# Substitutions in a minibinder against very-short-patch-repair endonuclease

A glutamate stood out in the target's binding site, its acidic side chain set between a histidine-bearing loop and a largely nonpolar helical face. The target was very-short-patch-repair endonuclease from Micrococcaceae, and the binder was a 73-residue minibinder that met it with two helices. All structures and outcomes were computed rather than measured, so experiments could give different results.

Target sequence, possibly a single domain: MVIHALRCLPELEALVMVQSAVSQALLSTEFLRSKLPGNRNGKVRETLLLVLPRADSLLEVLAHTHFTRAGLRVRMHVDVPGVGEVDCLVNECLIVELDGGTHLEGKQVKKDQYRNNAGMRGGLLTLRYYYVDVVHHPERMVAEVLTVLLNREVGRYAPARYAPGWVPPS

Starting binder sequence: SSEKLKAMIKRTKQYIKNSREYISEVERLIEEAEDDGDDDDLEELEEIREYREETLEDFENVLRQLKRRLAAQ

Folding the sequences together gives this model.
Amino acid sequence: MVIHALRCLPELEALVMVQSAVSQALLSTEFLRSKLPGNRNGKVRETLLLVLPRADSLLEVLAHTHFTRAGLRVRMHVDVPGVGEVDCLVNECLIVELDGGTHLEGKQVKKDQYRNNAGMRGGLLTLRYYYVDVVHHPERMVAEVLTVLLNREVGRYAPARYAPGWVPPS
Amino acid sequence: SSEKLKAMIKRTKQYIKNSREYISEVERLIEEAEDDGDDDDLEELEEIREYREETLEDFENVLRQLKRRLAAQ
Repeated sequence: MVIHALRCLPELEALVMVQSAVSQALLSTEFLRSKLPGNRNGKVRETLLLVLPRADSLLEVLAHTHFTRAGLRVRMHVDVPGVGEVDCLVNECLIVELDGGTHLEGKQVKKDQYRNNAGMRGGLLTLRYYYVDVVHHPERMVAEVLTVLLNREVGRYAPARYAPGWVPPS
Repeated sequence: SSEKLKAMIKRTKQYIKNSREYISEVERLIEEAEDDGDDDDLEELEEIREYREETLEDFENVLRQLKRRLAAQ
């Protein structure tokens, strides 16, 4: 049963296992929650809150978790006018794309990605991260996102140009 | 908002603390690889340390920027 593994595994390993089961429709979060009453299961119930039943990939769940833990506002699968649907919108101003099919053939890509993967889409800064970044180097990903957001706030990038009809946050 | 900046500072300090602890463990493993003459492990561990030191520097810069912004409020 997955429940004993949830109690015994580190949070991210438990999240990976539970998210996979929920995404494959093997279990529901409601079922798992019903099996975890009481005070001793509070930490495990917090892990269940990180499950994204509508997530298309494990990378989306992990990236969402890392950005949320960093204190960032994250929306997933956002339709950005003039751009289309993006994987993540961070603080309503930074597009983050996640590429789950990426190869590791380019060690150069892995080491240099944070410097070479920035771009603009529809007037919003865009960063792209691959499986290796999200799974194996999440702290670097978080540091890069924070650096970009801070640099934006001090005016080091062109101002965001939102498509007509888009209402950015205050 | 100064409340949000203070929360970000606290989280960034935790990332720095965790990174320093990780680097300390890697440095211990480097010493073991040097004592054992394991050149392949040593090379791999040095690359890990370099990556983690770069990440730590990035977080330290983030912390400095957050502190400047808090002080300006």

Each variant was made from, and compared with, the best design so far, called the baseline. All substitutions were in the binder.

## D58→I

D58→I was expected to help greatly. In binder helix 2, the aspartate had only grazed target Y114 and A143, whereas isoleucine rested against target R140 and A143. Binder T55 also gained contact with target R140. A nonpolar side chain probably suited the alanine methyl group and the arginine's hydrocarbon stem better than a carboxylate, which is costly to remove from water. This variant became the baseline.

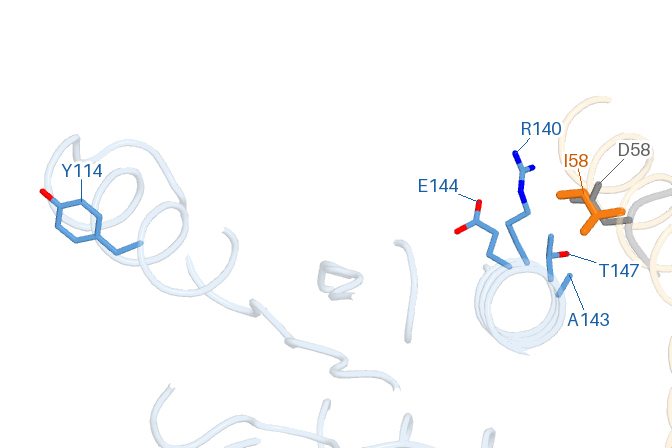
D58→I near target Y114, R140 and A143, with the old side chain in gray, the new one in orange and target residues in blue. These views use one predicted model apiece and draw its polar contacts as dashes; a bond that most other predictions lack is treated as absent in the text.

## E54→D + I58→K

Together, E54→D + I58→K were expected to hurt. The shorter acid at binder position 54 kept the salt bridge to target R140. The lysine lay against target A143 and E144 but brought its positive charge close to R140. Repulsion was a plausible cause, although the two substitutions were not separated.

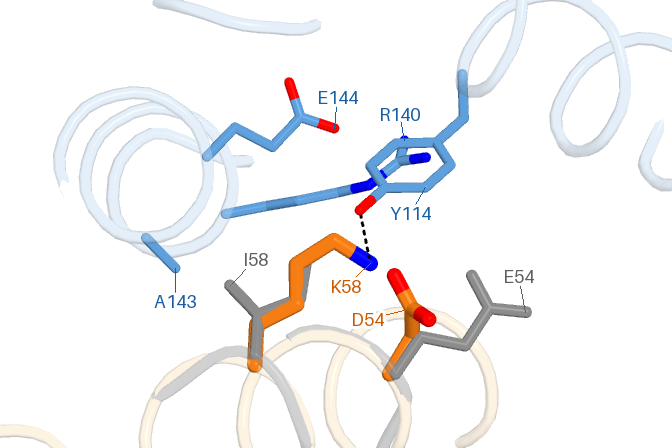
E54→D + I58→K beside target R140, A143 and E144, with the old binder laid onto the new pose.

## F59→Y

F59→Y was expected to hurt severely. Binder F59, in helix 2, had nestled against target E139, V142 and A143, and the tyrosine variant could not be placed reliably on the target. The added hydroxyl may have lacked room or a hydrogen-bond partner in this mostly nonpolar spot.

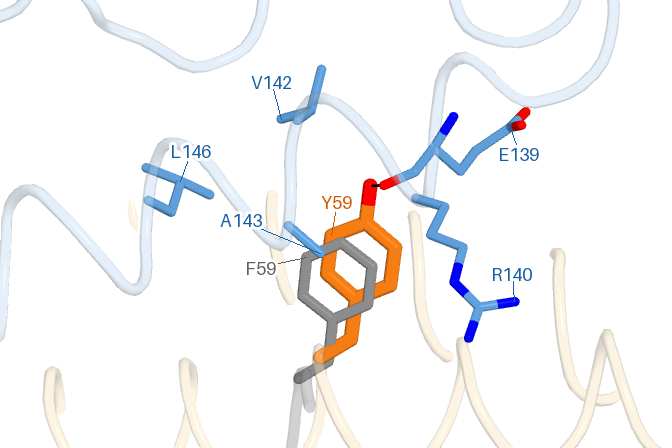
F59→Y among target E139, V142, A143 and L146.

## E54→P + R69→N

The pair E54→P + R69→N was expected to hurt a great deal. In the baseline, binder E54 paired with target R140, while binder R69 formed a salt bridge with target E153, touched L150 and hydrogen-bonded to its backbone. The variant's binding arrangement was uncertain. Proline could have distorted helix 2 while removing a charge, and asparagine lacked arginine's reach and charge, so either could have been responsible.

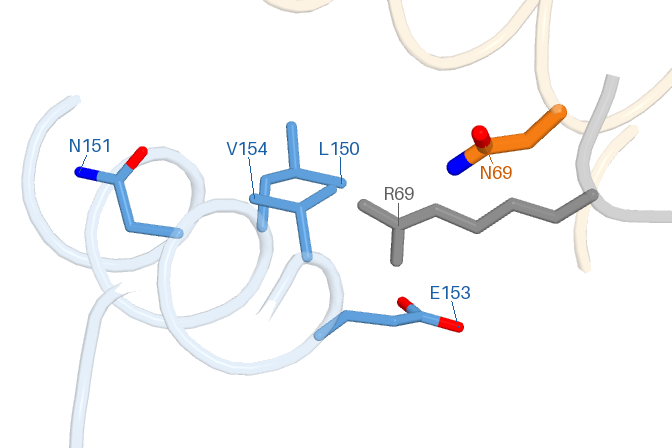
R69→N near target L150, N151, E153 and V154.

## Q65→I + L66→A

Q65→I + L66→A was expected to hurt. Both positions, late in binder helix 2, still touched target L150. Binder V62 gained contact with target T147 and binder R69 with target V154, but R69 lost its hydrogen bond to the target backbone at L150. That loss, or alanine's thinner coverage of the leucine, may have outweighed the gains.

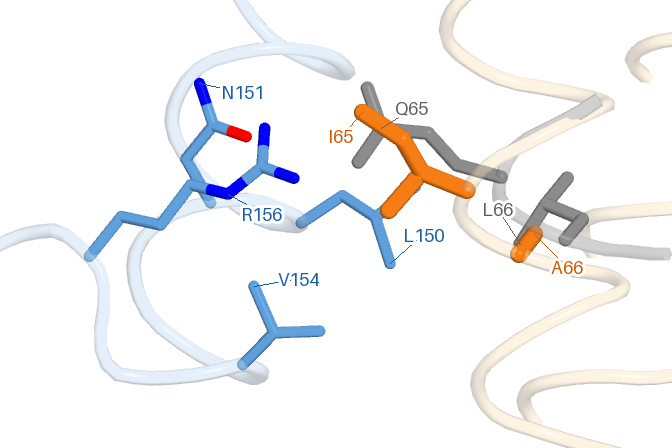
Q65→I + L66→A alongside target L150, N151 and V154.

## R11→F

In helix 1, R11→F was expected to hurt badly. The arginine had lain against target A70 and G71, where a helix gives way to a loop. Phenylalanine instead met target R69, A70 and V142, and the binder shifted. Binder M8 reached target L72, binder Y15 exchanged target A70 and V142 for E139, and binder T55 lost target R140. The ring's new contacts apparently came at the expense of the wider fit that arginine supported.

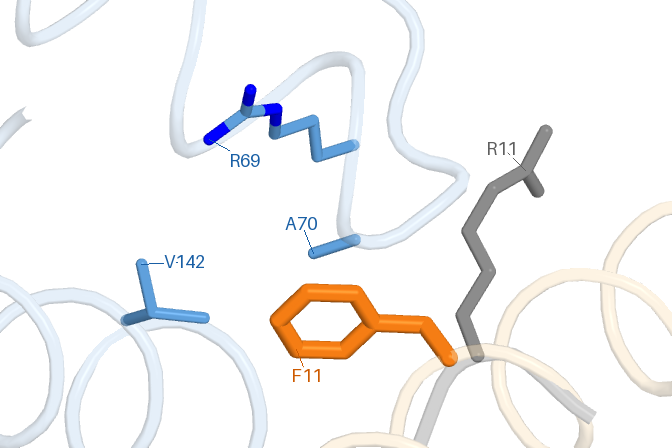
R11→F with target R69, A70 and V142, the old binder superimposed on the new pose.

## T55→M

T55→M was expected to hurt substantially. Binder T55 had sat against target E139 and R140, and no dependable placement emerged with methionine. The space beneath this part of helix 2 may have been too shallow for a longer side chain.

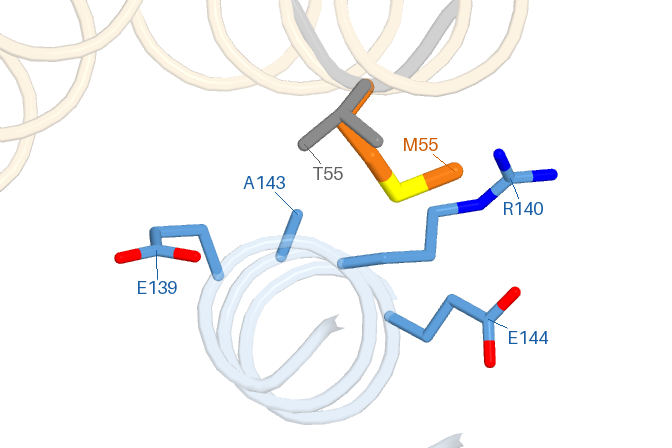
T55→M near target E139, R140 and A143, with the variant laid onto the earlier design's pose.

## E54→A

On its own, E54→A was expected to hurt greatly. It removed the carboxylate that paired with target R140 and left the binder's position unresolved. Because alanine favors helices, the missing salt bridge was a likelier cause than a damaged fold. The same loss could have contributed in the earlier proline variant.

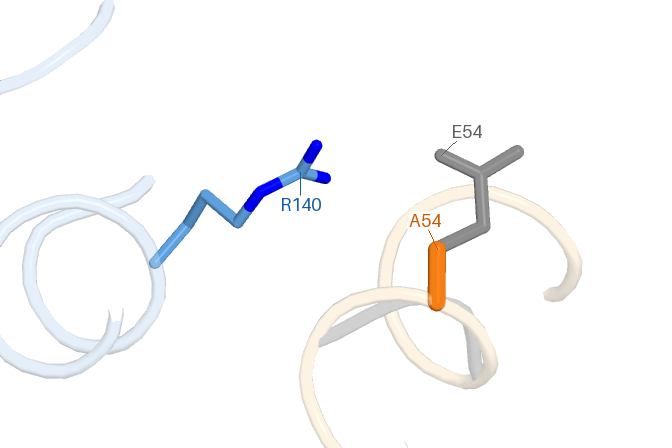
E54→A opposite target R140.

## F59→G

F59→G was expected to hurt severely. Glycine offered nothing to replace the ring against target E139, V142 and A143, and the modelled complex was unreliable. A gap in the interface and a more flexible helix 2 were both plausible consequences.

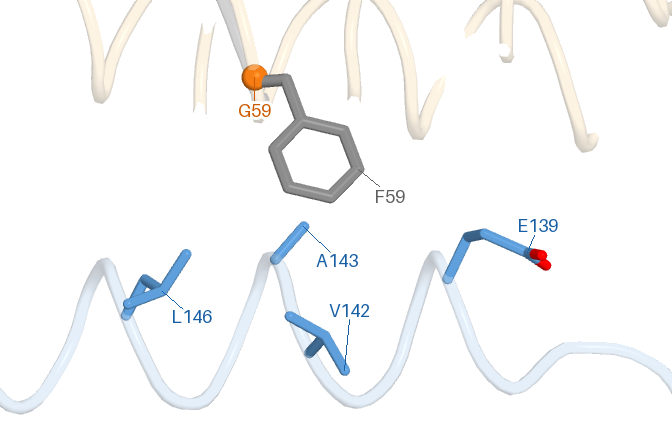
F59→G beside target E139, V142 and A143, with the variant superimposed on the earlier design's pose.

## R11→D

The charge reversal R11→D was expected to hurt a great deal. No trustworthy arrangement replaced the one in which binder R11 covered target A70 and G71. Aspartate was probably too short for that contact, and its charge may have been unwelcome near the backbone carbonyls at the end of the target helix.

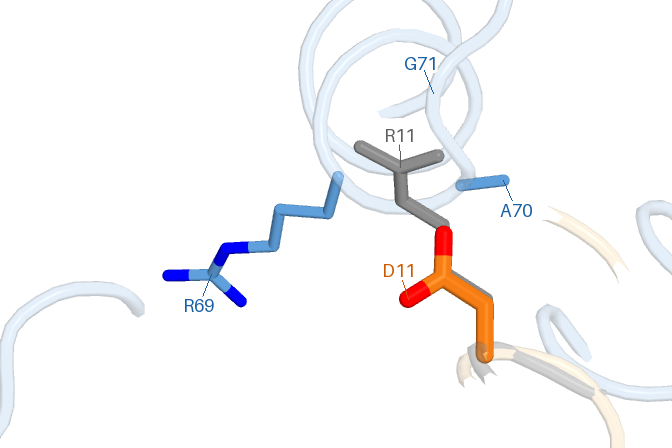
R11→D near target R69, A70 and G71, with the variant shown in the earlier design's pose.

## Y51→L

Y51→L was expected to hurt badly. Binder Y51, in helix 2, had leaned on target H137 and R140, while the leucine variant found no well-defined position. A flat aromatic ring can lie along histidine and arginine side chains, a fit that branched leucine probably could not reproduce.

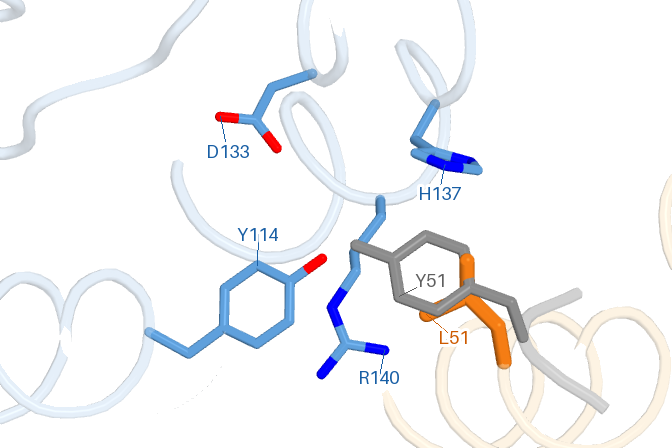
Y51→L among target Y114, D133, H137 and R140.

## Y51→W + E54→D

In combination, Y51→W + E54→D were expected to hurt greatly. Both original binder residues had engaged target R140, and the tyrosine also touched target H137. The variant's contacts could not be assigned with confidence. Tryptophan may have been too bulky or aspartate too short. E54→D had also appeared in an earlier unfavorable pair, but neither variant isolated its effect.

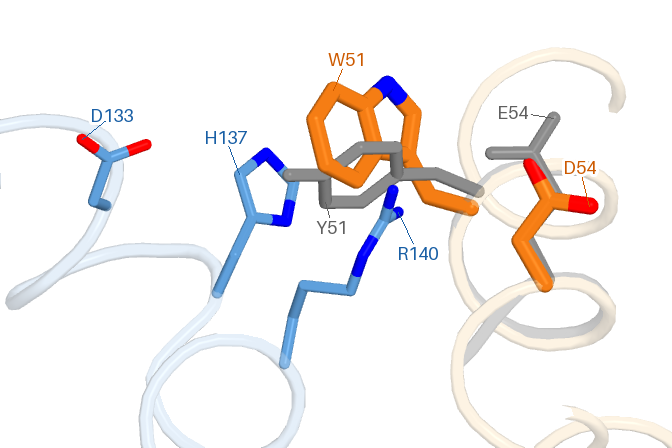
Y51→W + E54→D facing target D133, H137 and R140.

## R69→E

R69→E was expected to hurt severely. Binder R69 had linked the end of helix 2 to target L150 and E153, and with glutamate the binder's placement became doubtful. The acid could not donate the hydrogen bond to the target backbone and probably repelled E153.

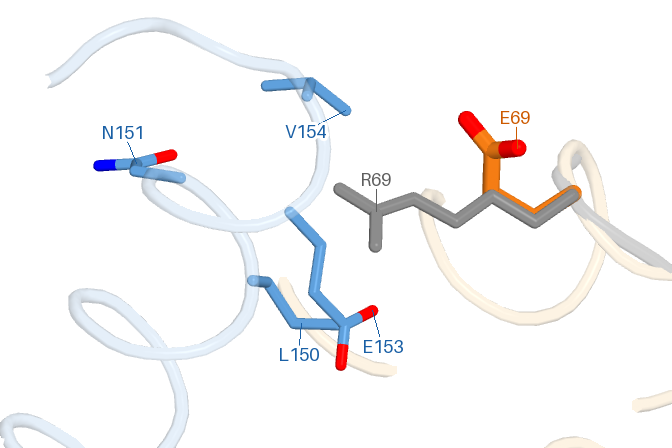
R69→E near target L150 and E153, with the variant overlaid on the earlier design's pose.

## F59→I + L66→M

F59→I + L66→M was expected to hurt substantially. Binder F59 had covered target E139, V142 and A143, and binder L66 had met target L150. The variant yielded no credible complex. Both replacements were hydrophobic, suggesting that shape mattered as well, although their individual effects remained unknown.

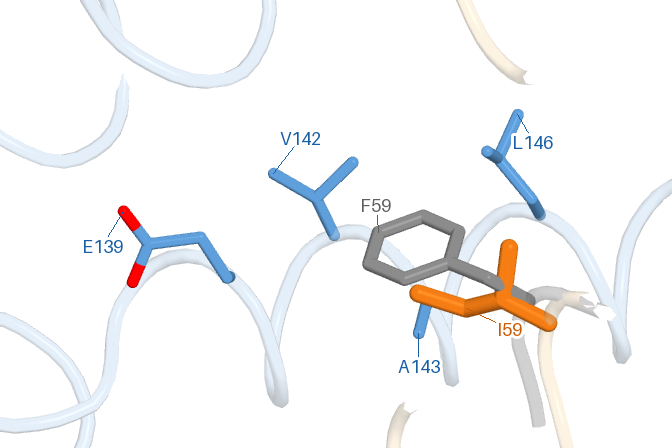
F59→I with target E139, V142, A143 and L146, the variant placed in the earlier design's pose.

## S19→V + E44→D

S19→V + E44→D was expected to help. Binder S19, in helix 1, had made no lasting target contact, whereas valine rested against target E139. Binder Y15 and Y22 also gained contact with that glutamate, while binder R52 lost its salt bridge to it. Binder position 44 had no consistent target contact with either acid. Closer packing of helix 1 around the glutamate's stem could explain the gain, but neither substitution was tried alone. Both were carried into the new baseline.

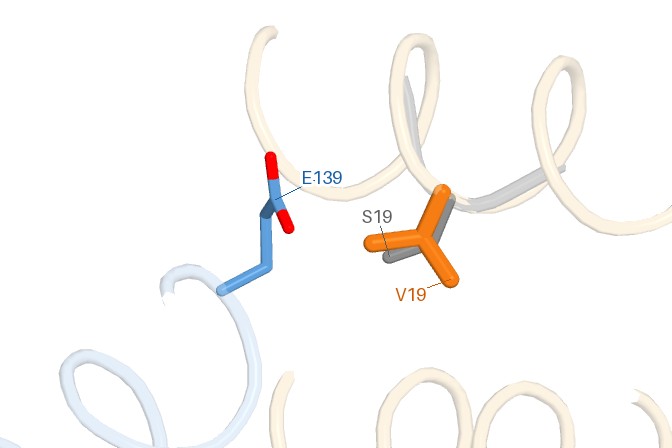
S19→V beside target E139, with the old binder laid onto the new pose.

## F59→H

F59→H was expected to hurt greatly. Histidine kept contact with target A143 and hydrogen-bonded to the backbone of E139, but lost phenylalanine's packing against target E139 and V142. The polar bond apparently did not repay that loss. As with the other replacements here, the result suggested a preference for phenylalanine's particular shape and nonpolar surface.

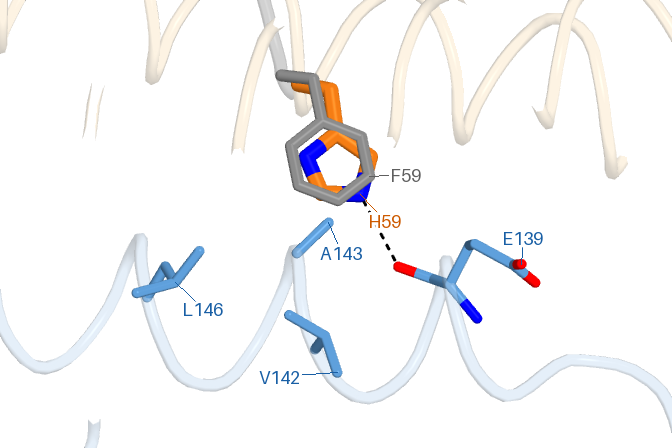
F59→H among target E139, V142, A143 and L146.

## Y15→F + Y51→F

Removing two hydroxyls through Y15→F + Y51→F was expected to hurt badly. Binder F15 retained target A70 and V142 but lost E139. Binder F51 kept the contacts with target H137 and R140, including a backbone hydrogen bond to R140. These small contact changes did not explain so large an effect, and neither substitution could be singled out.

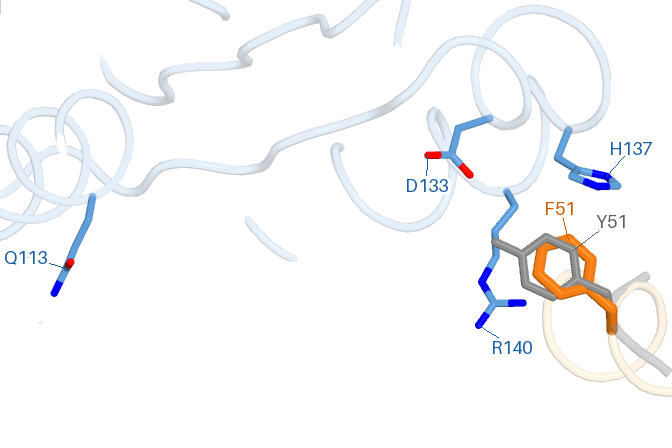
Y51→F near target Q113, D133, H137 and R140.

## The resulting design

The best design carried S19→V + E44→D + D58→I. Together, these substitutions were expected to help greatly relative to the starting binder, and the interface was predicted with confidence.

Final binder sequence: SSEKLKAMIKRTKQYIKNVREYISEVERLIEEAEDDGDDDDLEDLEEIREYREETLEIFENVLRQLKRRLAAQ

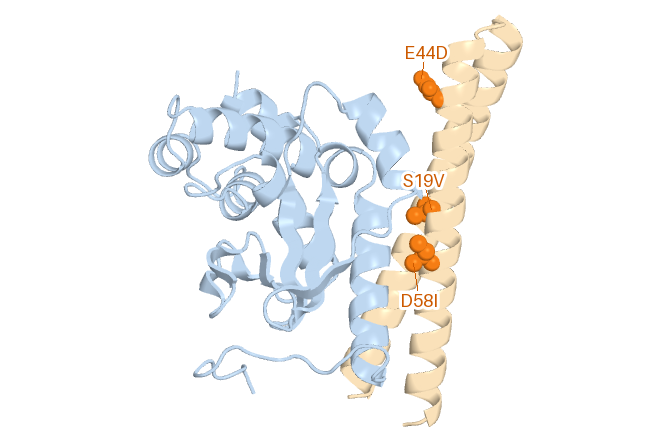
The whole final complex, with the target in pale blue, the binder in pale orange and the side chains changed by S19→V + E44→D + D58→I as orange spheres.

## What the predictions favored

At the center of binder helix 2, the predictions favored a close, largely nonpolar fit: phenylalanine at 59 against target E139, V142 and A143, isoleucine at 58 against target R140 and A143, and compact threonine at 55. On one side, binder Y51 supplied a ring for target H137 and R140, and binder E54 an acid for R140. On the other, binder V62, Q65 and L66 surrounded target L150, while the long, positive binder R69 reached target E153.

In binder helix 1, they favored arginine at 11 over target A70 and G71. The best design also gathered binder Y15, V19 and Y22 around target E139, with Y22 providing a hydrogen bond.

The predictions argued against removing the binder's charge at 54, reversing it at 11 or 69, placing phenylalanine at 11 or leucine at 51, lengthening residue 55, or altering the ring at 59. Paired substitutions also cautioned, less specifically, against lysine at 58, proline within helix 2, trimming residue 66, and stripping the hydroxyls from both Y15 and Y51.